The target is a protein containing a MerR-type helix-turn-helix domain. The site combines helices bearing charged and nonpolar side chains with a short connecting loop and a long loop toward the C terminus.

Target sequence: MLIGELAERAGVSTRTLRFYEQQGLITARRAPNGYRQYDESDLRLVAQIRSLLAAGFTLEETRPFVDCLRSGHATGDACPEPVAVYRRKLAEIDAEIRTLVRRRADVAAQLARACPGCTVPQEATNDHGDQRDLRRAGAERPGPGPGRLLGRLVPAVQDDRADP

The binder is a nanobody of 119 residues, starting as: QVQLQESGGGLVQAGGSLRLSCAASGFISSIDATGWYRQAPGKEREFVAAIKKSGDTNYADSVKGRFTISRDNAKNTVYLQMNSLKPEDTAVYYCAALRHTVDDPVYYWGQGTQVTVSS

All structures and binding changes described here come from computation, and none has been measured. Numbering runs sequentially along each chain rather than by an antibody scheme, and residues belong to the binder unless marked as the target's. Each round makes substitutions in the parent, the best design so far.

## Round 1

N58 in CDR2 grazes target V154, while D104 in CDR3 has no lasting contact. Does the nanobody bind better with N58→E/D104→G?

Prediction: Yes, better, and both substitutions carry forward. The pose shifts and E58 forms a salt bridge with target R152. That charge pairing may help, but its effect cannot be separated from the glycine's.

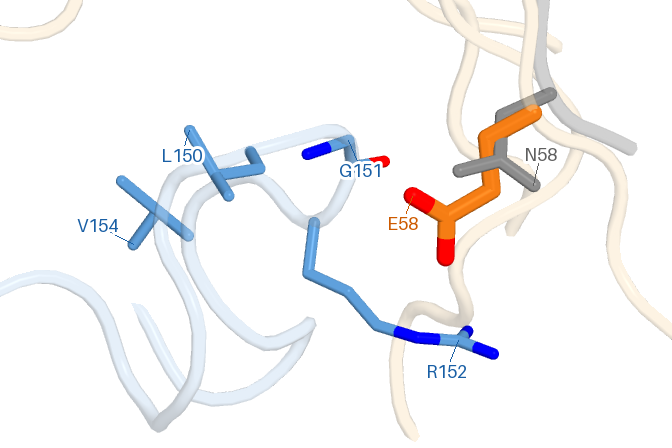
N58→E beside target R152 and V154, with the old side chain gray, the new one orange and target residues blue. Here and below, any dashes link polar atoms that lie close in one sampled model; a bond that most other predictions lack is treated as absent in the text.

## Round 2

I31 in CDR1 brushes target T58. K53 in CDR2 makes salt bridges with target E61 and E92, close to the like charge of target K89. Is binding worse after I31→T/K53→Y?

Prediction: Yes, far worse, so the parent stays. T31 remains peripheral, and Y53 rests against target E60 and E61 with no charge to pair with them. The shifted pose gains contacts elsewhere but costs S29 hydrogen bonds to target K89 and E96. Losing the salt bridges is a likely contributor.

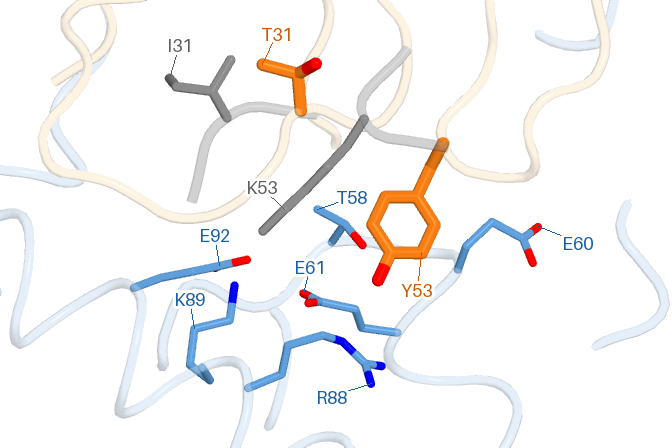
I31→T/K53→Y near target T58, E60, E61 and E92.

## Round 3

V102 in CDR3 lies against target R50 and A54. Does V102→P enhance binding?

Prediction: Yes, it enhances binding, and this variant becomes the parent. In an adjusted pose, P102 keeps both contacts, reaches target L53 and makes a backbone hydrogen bond to target R50. Proline's ring probably holds the loop in a shape that suits this helix.

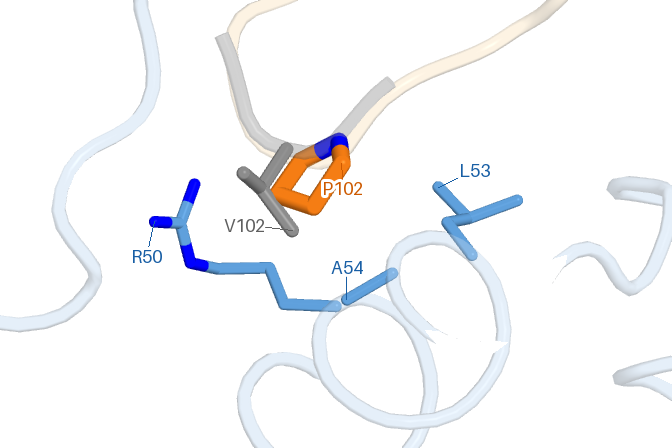
V102→P against target R50, L53 and A54.

## Round 4

I28 in CDR1 hydrogen-bonds through its backbone to target E96, while S54 and D56 in CDR2 have no steady partners. Does the nanobody bind better with I28→V/S54→Y/D56→P?

Prediction: Yes, better, and all three are kept. V28 retains the backbone bond and packs against target E96, and P56 stays free. Y54 lies along target E60 and E61, hydrogen-bonding to the latter. Tyrosine's longer reach is a plausible benefit, though this round does not isolate it.

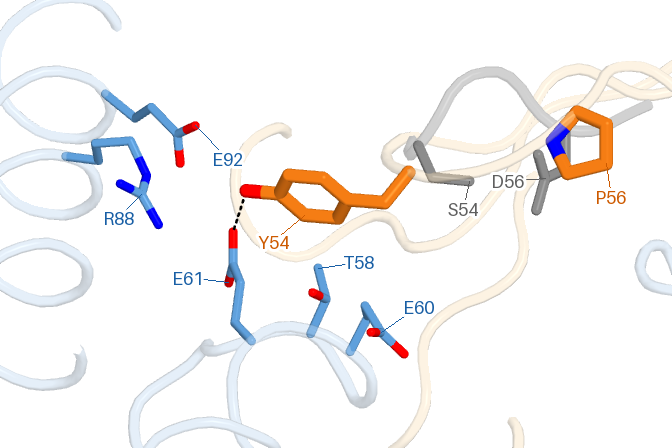
S54→Y/D56→P with target E60, E61 and R88.

## Round 5

K53 pairs with target E61 and E92. Is the nanobody a worse binder than its parent after K53→S?

Prediction: Yes, it binds worse, and lysine stays. S53 only skims target T58, and neighboring Y54 loses its hold on target E61. Short, neutral serine cannot bridge the glutamates, and lysine may also help position the tyrosine.

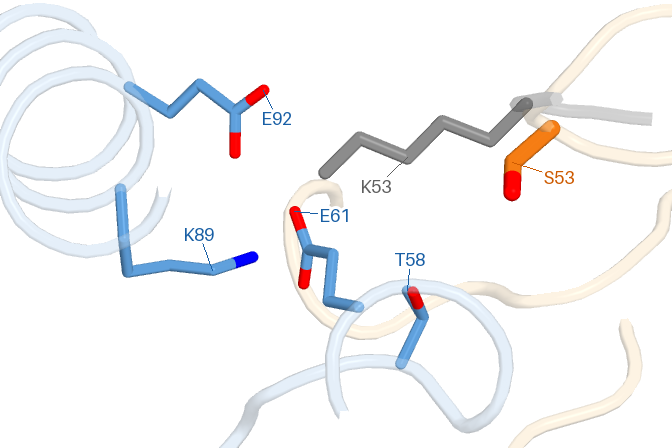
K53→S among target T58, E61, K89 and E92.

## Round 6

P102 touches target R50, L53 and A54, with a backbone hydrogen bond to the arginine. Does P102→L enhance binding?

Prediction: No, it greatly reduces binding, and proline is retained. L102 still meets target R50 and A54, but the hydrogen bond and the contact with target L53 disappear. Valine lacks these too, suggesting that backbone shape matters more here than nonpolar bulk.

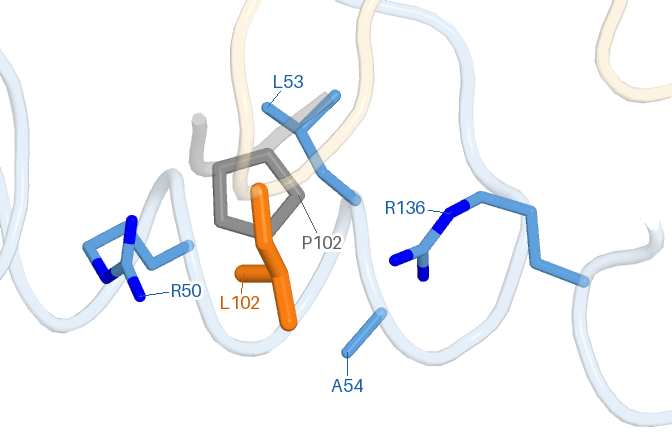
P102→L beside target R50, L53 and A54.

## Round 7

In CDR1, F27 grazes target E96, while D32 touches target T58 and hydrogen-bonds to the backbone of target L59. Y107 in CDR3 brushes target G143 and L153. Is binding better with F27→K/D32→L/Y107→Q?

Prediction: No, far worse, and the parent stands. No reliable pose emerges, so new contacts are unknown. Leucine cannot make aspartate's side-chain hydrogen bond, which is one possible cause.

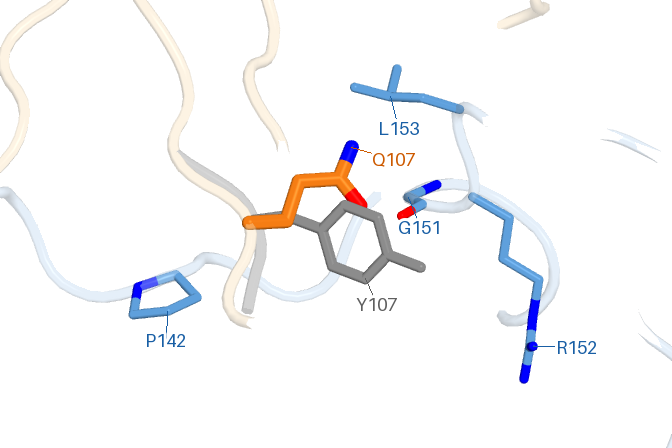
Y107→Q, overlaid on the parent's pose, near target P142, R152 and L153.

## Round 8

F27 has slight contact with target E96, as does R99 in CDR3 with target L53 and A54. Is binding worse after F27→L/R99→E?

Prediction: Yes, far worse, and neither is kept. The variant cannot be placed confidently. The parent's faint contacts do not explain the drop, though reversing a charge or removing an aromatic ring could disturb the loops.

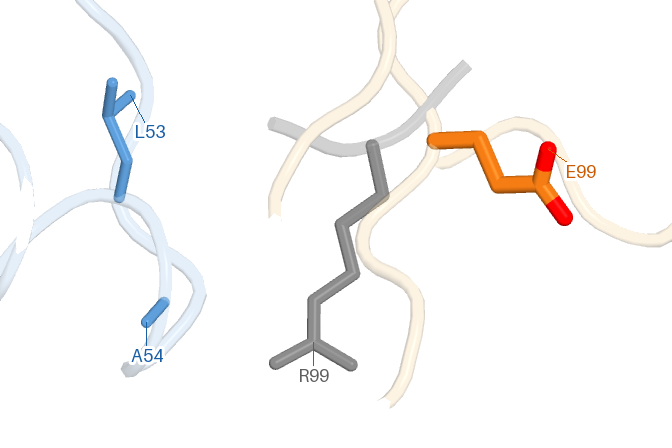
R99→E next to target L53 and A54.

## Round 9

Y107 only just reaches target G143 and L153. Does Y107→R enhance binding?

Prediction: No, binding is essentially unaltered, and the parent remains. R107 finds no stable partner, the pose moves and A50 loses contact with target L153. The tyrosine apparently contributes little in this parent.

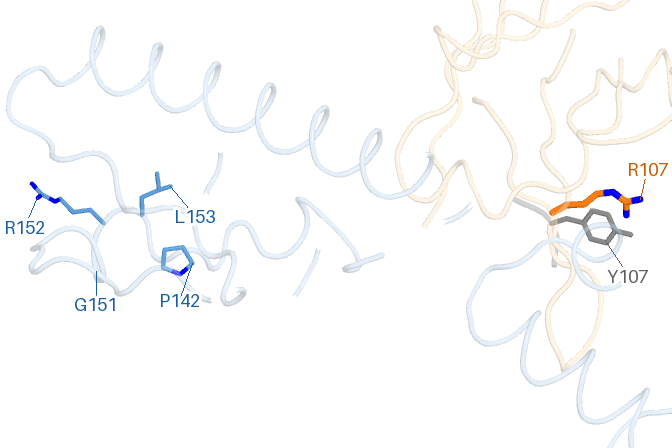
Y107→R by target P142, G151, R152 and L153.

## Round 10

S29 in CDR1 hydrogen-bonds to target K89 and E96 and touches target E92. Y54 lies on target E60 and E61, while A97 in CDR3 has no steady contact. Does the nanobody bind better with S29→N/Y54→R/A97→Y?

Prediction: No, far worse, so all are dropped. N29 keeps serine's partners and Y97 finds none, but R54 ends up near target R88. The pose shifts, pulling V28 off target E96. Repulsion between the arginines and the loss of tyrosine's packing may both contribute.

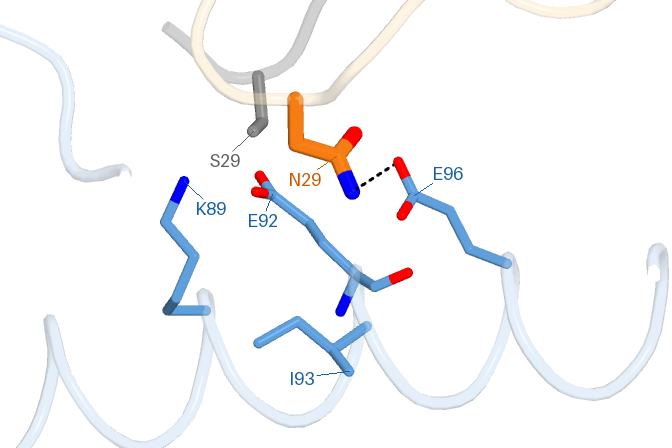
S29→N against target K89, E92, I93 and E96.

## Round 11

Y54 engages target E60 and E61, whereas A96 in CDR3 has no lasting partner. Is binding worse than the parent's after Y54→K/A96→S?

Prediction: Yes, it is worse, and the parent stays. S96 remains off the interface and K54 approaches target R88. The pose moves, adding contacts along the target's long loop while V28 and A50 lose packing. As with arginine, a positive charge at position 54 seems poorly placed, although neither is tested alone.

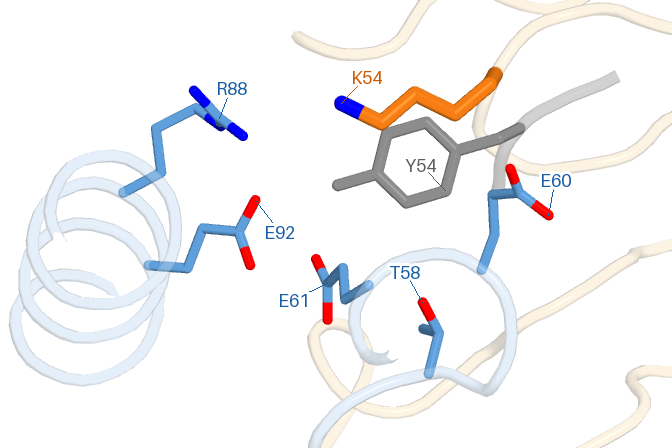
Y54→K near target E60, E61 and R88.

## Round 12

S29 hydrogen-bonds to target K89 and E96, and D32 to the backbone of target L59. Does the S29→R/D32→H variant enhance binding?

Prediction: No, it sharply reduces binding and is set aside. There is no dependable pose to inspect. Larger side chains may not fit where these small polar residues make close hydrogen bonds.

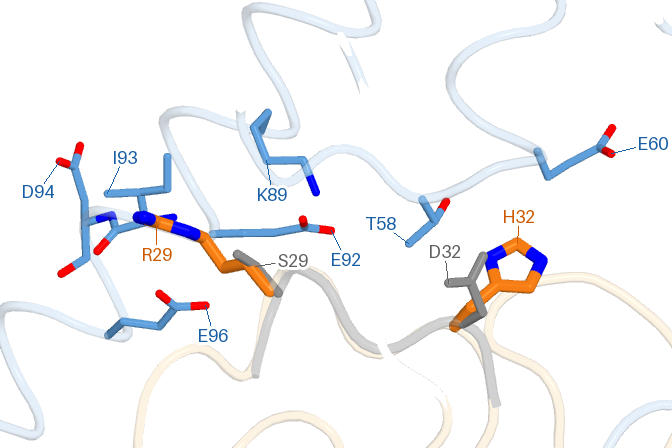
S29→R/D32→H, overlaid on the parent's pose, with target T58, K89, E92 and E96.

## Round 13

A33 in CDR1 touches target L153, and H100 in CDR3 sits against target F19, L53 and L59. Is binding better with A33→K/H100→F?

Prediction: No, about the same, so neither carries forward. F100 covers the same nonpolar patch, while K33 merely grazes target D159 and R161. In the shifted pose, R99 gains a hydrogen bond to the backbone of target L53, but D32 and A50 lose their contacts. Gains and losses may cancel.

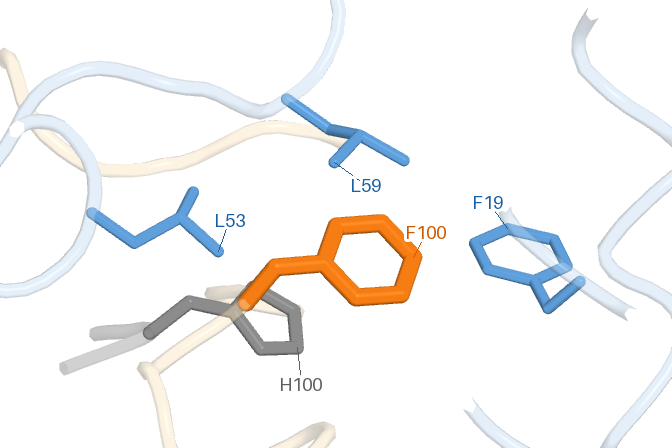
H100→F against target F19, L53 and L59.

## Round 14

S30 in CDR1 rests on target G56. Is the nanobody a worse binder after S30→T?

Prediction: No, it binds about the same, and serine stays. T30 keeps that contact, and framework residue F47 picks up target R152. The extra methyl group seems to fit without offering much.

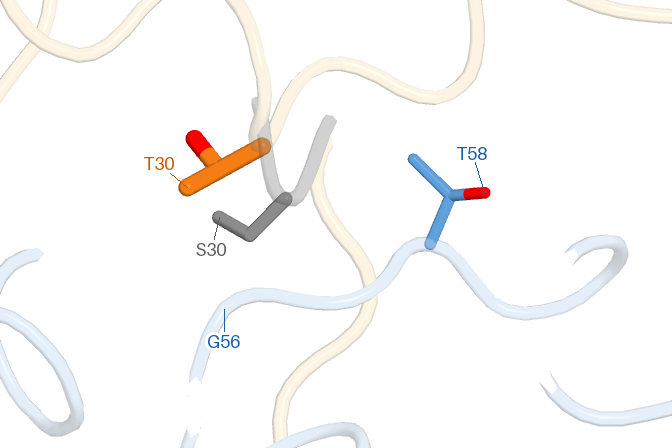
S30→T beside target G56 and T58.

## Round 15

D32 holds target T58 and L59, K52 in CDR2 has no steady contact, and P102 fits against target R50, L53 and A54. Does D32→W/K52→L/P102→E enhance binding?

Prediction: No, it greatly reduces binding, and the parent is retained. The pose is too uncertain to assign contacts. Removing aspartate's hydrogen bond and proline's rigidity together may unsettle both CDR1 and CDR3.

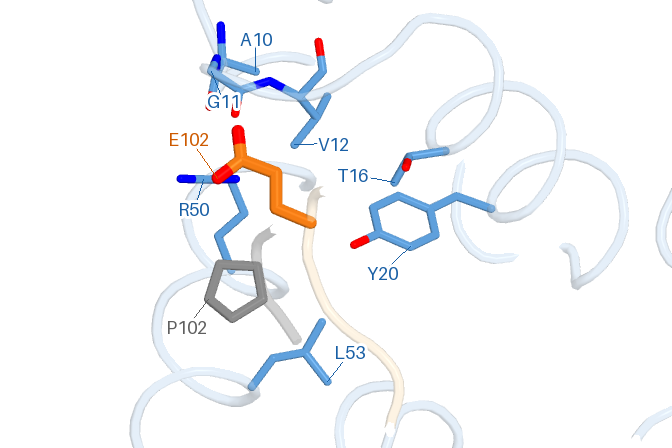
P102→E, overlaid on the parent's pose, near target V12, R50 and L53.

## Round 16

Y107 lightly touches target G143 and L153. Does the nanobody bind better with Y107→W?

Prediction: No, about the same, and tyrosine stays. W107 spreads over target G145, P146, L150 and V154, and its backbone hydrogen-bonds to that of target R141. Y37, F47 and Y54 gain contacts too. These additions leave the flat result unexplained, though the target's loop may be too mobile to reward them.

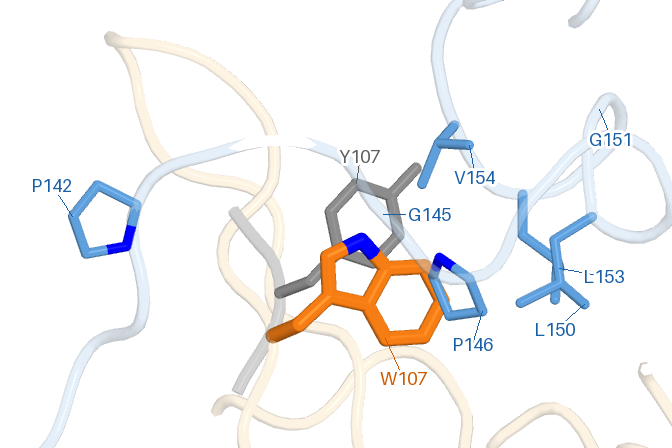
Y107→W among target G145, P146, L150 and V154.

## Round 17

F27 brushes target E96, S30 touches target G56, and K53 bridges target E61 and E92. Is binding worse after F27→D/S30→H/K53→R?

Prediction: Yes, far worse, and none is kept. D27 and H30 keep the old contacts, but R53 pairs only with target E92. V28 loses its backbone bond to target E96, while F47 and Y107 gain packing on the long loop. The missing polar bonds may be responsible, along with placing acidic D27 near target E96.

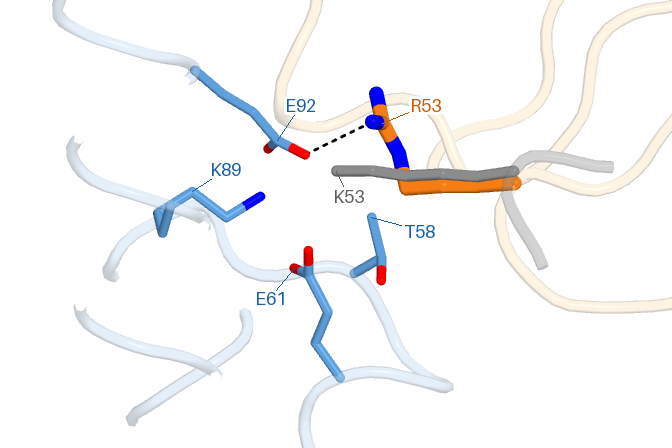
K53→R with target T58, E61, K89 and E92.

## Round 18

In this parent neither P56 nor E58 has a steady contact, despite the latter's earlier salt bridge, and Y107 skims target G143 and L153. Does P56→G/E58→N/Y107→D enhance binding?

Prediction: No, it strongly reduces binding, leaving the parent in place. No trustworthy pose results, and the old contacts offer little explanation. Glycine might loosen CDR2, but any of the three substitutions could matter.

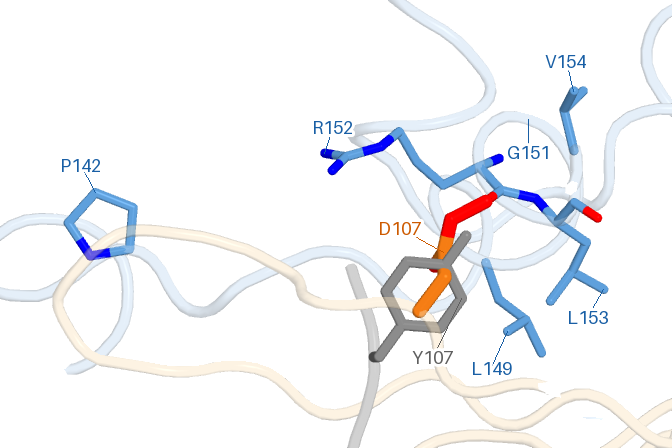
Y107→D near target P142, R152, L153 and V154.

## The design and its target

The best design comes from round 4 and is predicted to bind far better than the start, with a confidently modelled interface. It carries I28→V/S54→Y/D56→P/N58→E/V102→P/D104→G.

Its sequence is: QVQLQESGGGLVQAGGSLRLSCAASGFVSSIDATGWYRQAPGKEREFVAAIKKYGPTEYADSVKGRFTISRDNAKNTVYLQMNSLKPEDTAVYYCAALRHTPDGPVYYWGQGTQVTVSS

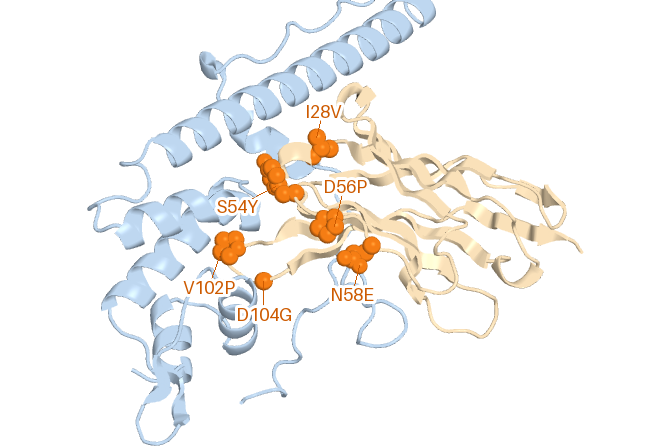
The whole final complex, with the target pale blue, the binder pale orange and side chains that differ from the start as orange spheres.

The predictions favor a binder that fits closely against the target's helices and short loop. The clearest evidence, from single substitutions, supports proline at 102 against target R50, L53 and A54, and lysine at 53 between target E61 and E92.

Combined substitutions suggest tyrosine at 54 for target E60 and E61, and small polar residues in CDR1: S29, which joins V28 in bonding to target E96, and D32 for the backbone of target L59. Either histidine or phenylalanine at 100 can cover target F19, L53 and L59, and position 30 accepts serine or threonine.

The predictions favor avoiding positive charge at 54 near target R88, bulky replacements at 29 and 32, and the loss of K53 or P102. F27 also deserves caution, since every variant replacing it fares far worse, though always alongside other substitutions. Extra packing from position 107 onto the target's long loop brings no clear predicted gain.